The starting design is a 64-residue minibinder that lays one edge of its β-sheet along a strand of its target, the phosphohistidine phosphatase SixA from Gammaproteobacteria. Every structure and outcome here is computed, with nothing measured in a lab.

Target sequence: MRIFVMRHGQAQSIAPSDLSRELTSDGQDEAEIMAKKLVDQKQHFDAIFVSPYVRAQQTAKIVKNILSTATTLTTLEFITPEDSAKQMHNYIDVAFIDNPQANVLIVSHMPLVCYLVEEFTCGQHAPLFETASIAVIDYDISAAKGQLISHTAPTSF

Starting binder: MIYKLVDRKFAYVKPSKRYLLTYTFRNSRGEEVVVLAVEKTEEDVMKESQRLIEEYSKRYNLEQ

The binder's third strand pairs with the target through backbone hydrogen bonds, from E32 to target L73 and T75, and from V34 to T75. The side chains of V34 and L36 rest on a patch formed by target L76, F78, Q87 and Y91. Binder A11, L20 and T22 cover N90, Y91 and V94 on a target helix, while binder Y56, R59 and Y60 gather around target E77. Each step mutates the best design so far.

What do E31R and E32D together mean for binding? Reduced binding is predicted, so the starting design stays. Binder E31 only grazes target L73, whereas R31 lies against it and hydrogen-bonds to target Q57. Binder K9 also gains a bond to the backbone of target A95. The shorter D32 keeps the strand pairing but loses the hydrogen bond to target T74. That loss may outweigh the gains, though this step cannot separate the mutations.

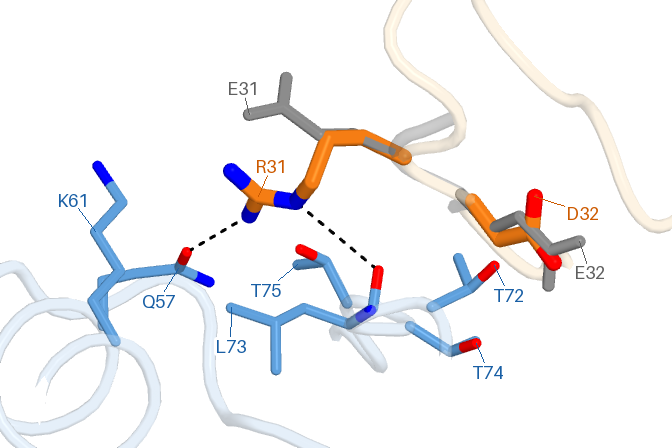
E31R and E32D near target Q57, L73 and T74, with old side chains gray, new ones orange and target residues blue. Throughout, dashed lines are the polar contacts of just the one model drawn; a bond that most other predictions lack is treated as absent in the text.

With E31R and L36S, is binding tightened or loosened? Greatly loosened, by the look of the prediction, and neither mutation is kept. The variant cannot be placed reliably on the target. Serine is small and polar, and would plausibly fail to cover target F78 and Q87 as leucine does, but E31R may contribute too.

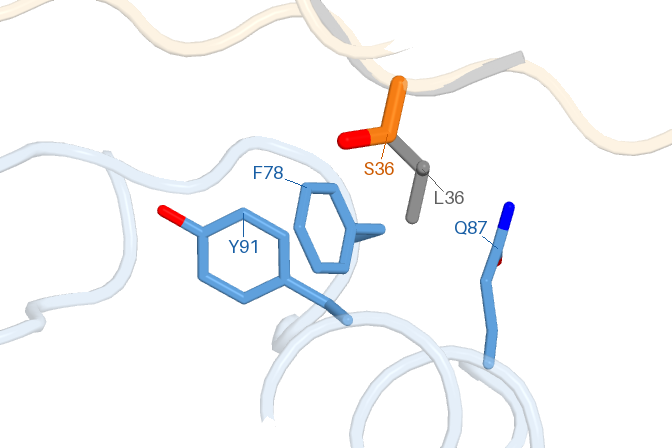
L36S overlaid on the earlier design's pose, beside target F78, Q87 and Y91.

Could you tell me whether L36V improves affinity? No, predicted affinity drops sharply, and leucine stays. Valine still meets target F78 and now touches Y91, but trades packing against Q87 for a hydrogen bond involving the backbone. Being hydrophobic seems insufficient here: valine is shorter and branches close to the backbone, so it probably fills the space less well.

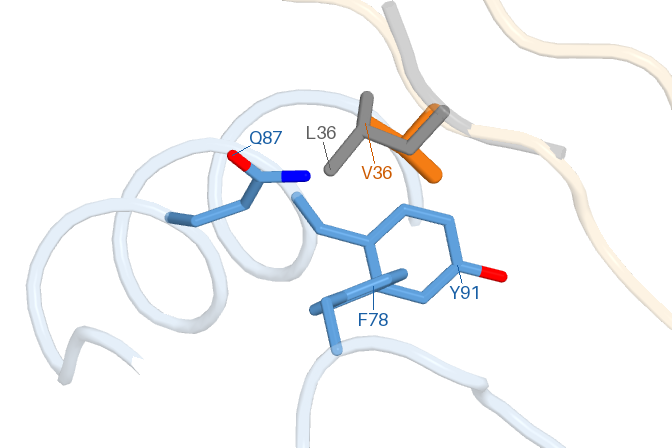
L36V with target F78, Q87 and Y91.

How does L36M stack up against the best design so far? It is predicted to come out ahead and is carried forward. Methionine keeps leucine's contacts with target F78 and Q87 and adds Y91. Its long, flexible, nonpolar chain probably lets it fit against both aromatic rings without giving up Q87.

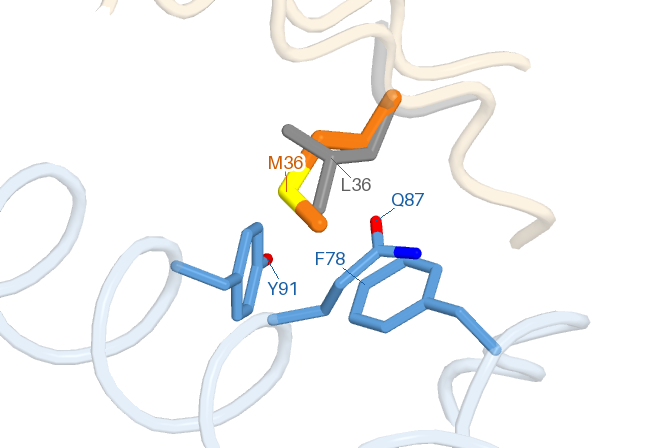
L36M with target F78, Q87 and Y91.

What would M36K do to complex formation? Complex formation is predicted to be strongly disfavoured, so methionine remains. No dependable bound arrangement emerges. Lysine is also long and flexible, but it would bring a charge into the largely nonpolar site at target F78 and Y91, where shedding water is likely to be costly.

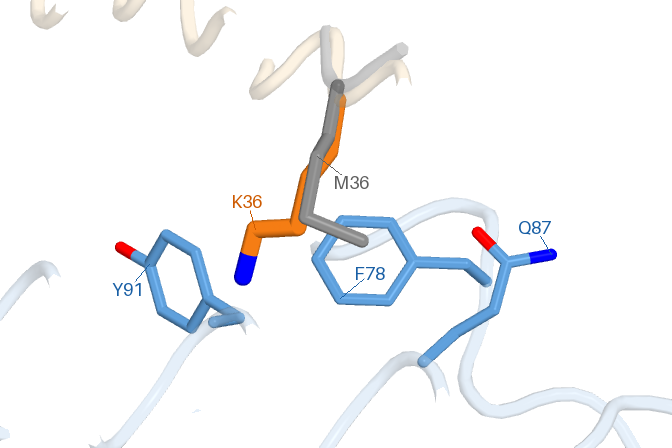
M36K overlaid on the earlier design's pose, beside target F78, Q87 and Y91.

What is the binding consequence of A11S? Predicted binding is essentially unaltered, and alanine stays. Both small side chains sit against target V94. Binder K9 gains packing and a hydrogen bond to the backbone of V94, while binder L20 loses touch with that residue, so the shifts may cancel.

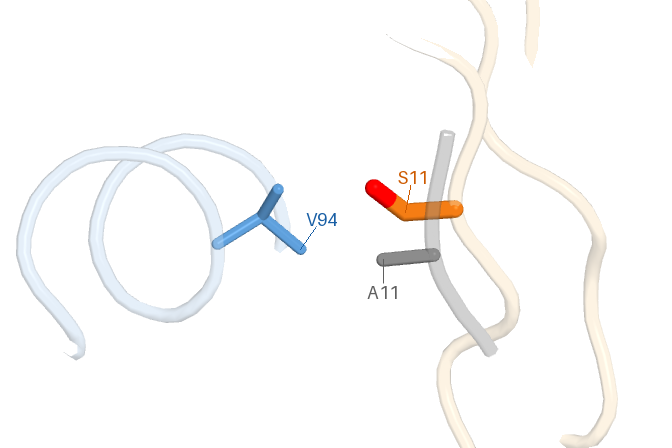
A11S beside target V94.

Do V34Y and Y60K tighten or loosen binding? They loosen it greatly in the prediction and are set aside. The variant's placement is too uncertain to read new contacts. Tyrosine may be too bulky where V34 meets target L76 and Y91, and lysine removes the ring that lies on target E77. Either or both could be responsible.

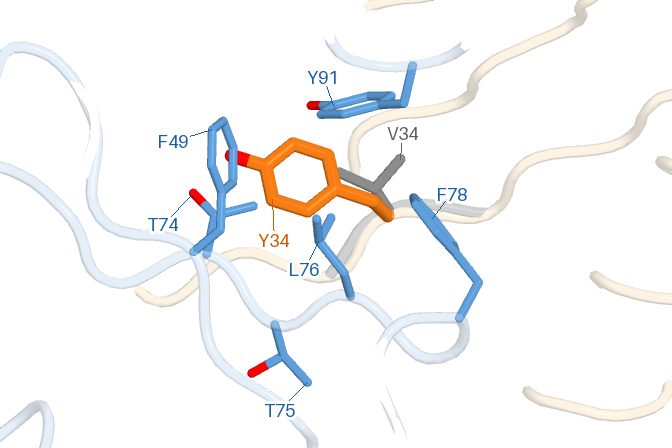
V34Y overlaid on the earlier design's pose, among target T75, L76, F78 and Y91.

Would you say that S16Y with R59Y improves affinity? No, computed affinity falls steeply, and the pair is dropped. Where S16 only brushes target N90, Y16 lies against K86 and N90 and hydrogen-bonds to H89. Y59, however, gives up arginine's salt bridge to target E77 and finds no lasting contact. The lost charge pair is a plausible cause, although neither mutation is tested alone.

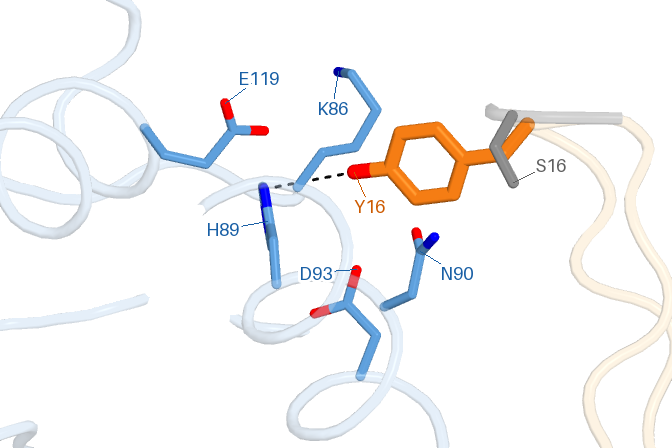
S16Y near target K86, H89 and N90.

How does V13Y compare with the best design so far? It is roughly level in predicted binding, so valine stays. V13 only skims target N90 and V94, whereas tyrosine rests on N90, D93 and V94 and hydrogen-bonds to D93. The contacts do not explain why these additions bring no gain.

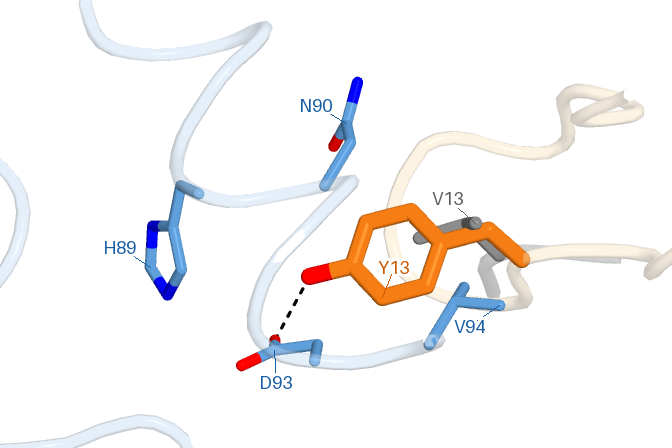
V13Y with target N90, D93 and V94.

What do you predict for complex formation with E31G? It is predicted to be disfavoured, and glutamate stays. Both residues make only glancing contact around target L73. Binder E32 loses its contact with target T72, while binder K9 gains one with V94. Glycine is a poor strand former, so it may unsettle the strand that pairs with the target.

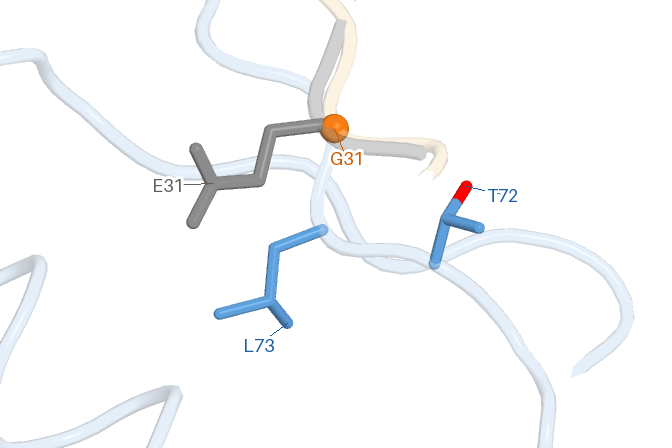
E31G beside target T72 and L73.

How would you summarise the effect of K9I with S16D? Enhanced binding is predicted, and both join M36 in the best design so far. I9 settles against target A95, which lysine hardly reached. D16 turns serine's faint contact with target N90 into a hydrogen bond, and binder V34 gains contact with target F78. A nonpolar partner for alanine and an acceptor for asparagine's amide both make chemical sense, but their shares of the gain are unknown.

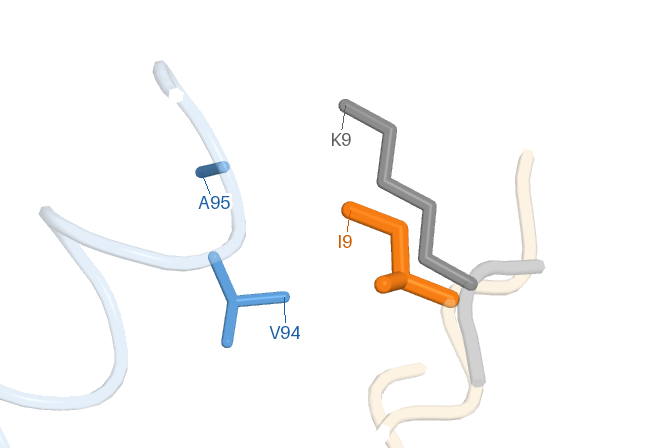
K9I beside target V94 and A95.

With D16N, is binding tighter or looser? Looser, as modelled, so aspartate stays. Asparagine still hydrogen-bonds to target N90, but binder V34 loses its contact with F78. Since the two side chains are nearly the same shape, the negative charge may matter, perhaps through attraction to nearby target K86.

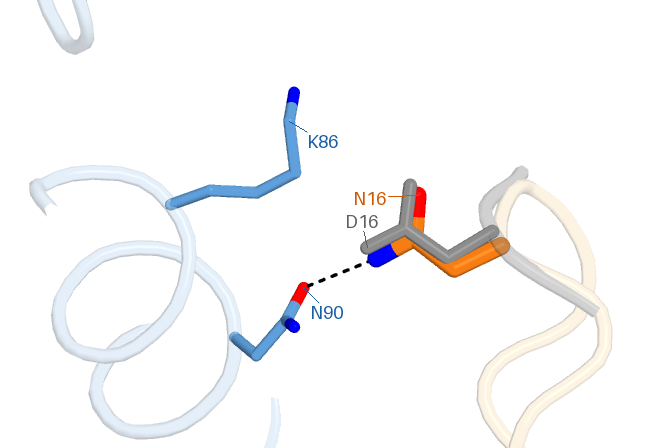
D16N near target K86 and N90.

May I ask whether D16L with E32S improves affinity? No, predicted affinity drops a long way, and neither is kept. L16 touches target N90 without the hydrogen bond. S32 preserves the strand pairing but loses the bond to target T74 and the contact with T72. Binder V34 and V38 also lose contact with target F78 and Q87, respectively. Removing polar anchors at separate sites may disturb how the whole sheet sits.

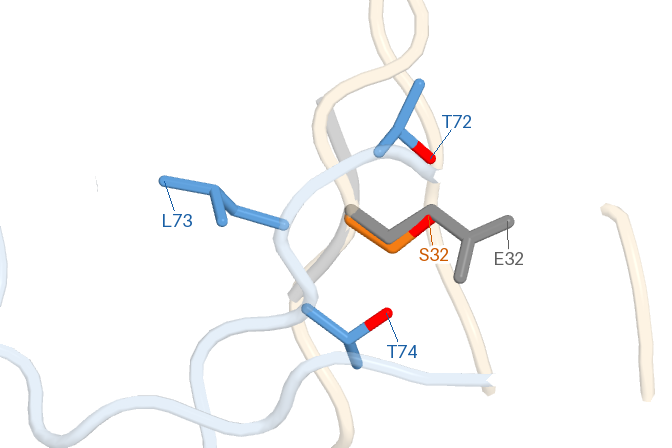
E32S with target T72, L73 and T74.

Where does P15R stand against the best design so far? Ahead of it in predicted binding, and it is carried forward. Proline makes no persistent target contact, whereas arginine lies along target H89, hydrogen-bonds to N90 and forms a salt bridge with D93. Its length and positive charge appear well suited to this polar part of the helix. Binder G30 loses a backbone hydrogen bond to target T72, apparently an affordable cost.

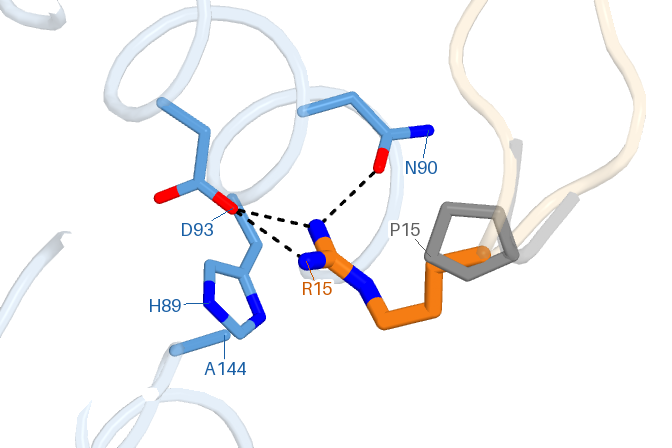
P15R with target H89, N90 and D93.

How should V38L and Y60A affect complex formation? It is predicted to be strongly disfavoured, so both are discarded. L38 touches target Q87 as valine does, but A60 loses tyrosine's packing and hydrogen bond with target E77. Binder Y56 also leaves E77, although binder V33 and V35 now touch it. Disruption around E77 is the likelier explanation, but the larger leucine cannot be ruled out.

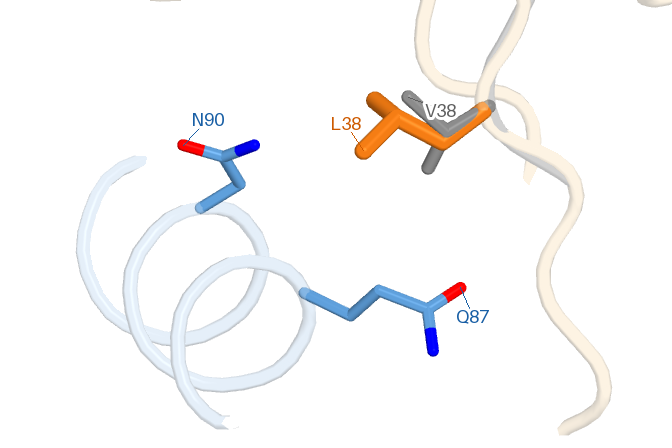
V38L near target Q87 and N90.

What does R18K mean for binding? Computed binding is about the same, and arginine stays. R18 has no stable contact with the target, and lysine merely grazes target Q87. Keeping the charge at a peripheral position probably changes little.

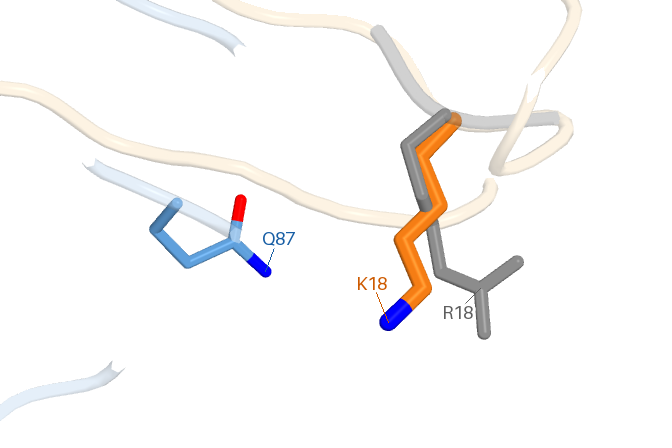
R18K beside target Q87.

The best design overall carries K9I, P15R, S16D and L36M. It is predicted to bind far better than the starting design, and its interface is modelled with confidence.

Final binder: MIYKLVDRIFAYVKRDKRYLLTYTFRNSRGEEVVVMAVEKTEEDVMKESQRLIEEYSKRYNLEQ

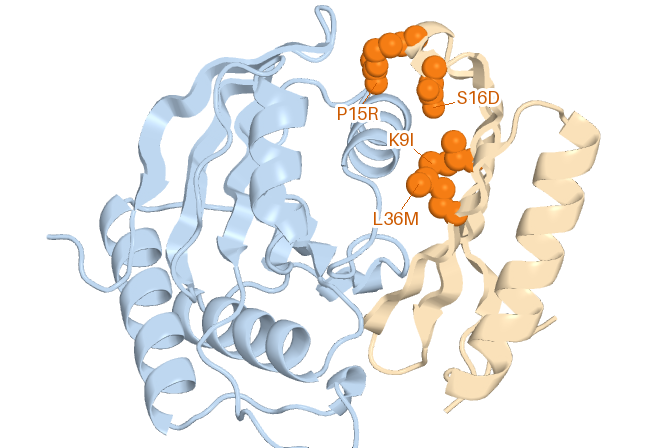
The whole final complex, with the target pale blue, the binder pale orange and the side chains that differ from the start as orange spheres.

The predictions favour a binder whose edge strand pairs with target L73, T75 and E77 through positions 32 and 34, and presents well-fitted nonpolar side chains to target F78 and Y91. Methionine does best among the residues tried at binder position 36, where valine and lysine fare badly. Around this core, the favoured binder keeps E32 for target T74, and Y56, R59 and Y60 for target E77. The support for these residues, and for the compact V34, comes from contacts and paired mutations.

Along the target helix, the predictions favour binder R15 reaching D93 and a negatively charged D16 beside N90, with nonpolar I9 possibly helping at A95. They argue against glycine at binder position 31, short or charged side chains at 36, and probably bulk at 34 or the removal of partners for target E77. Extra contact alone, as with tyrosine at binder position 13, does not assure a predicted gain.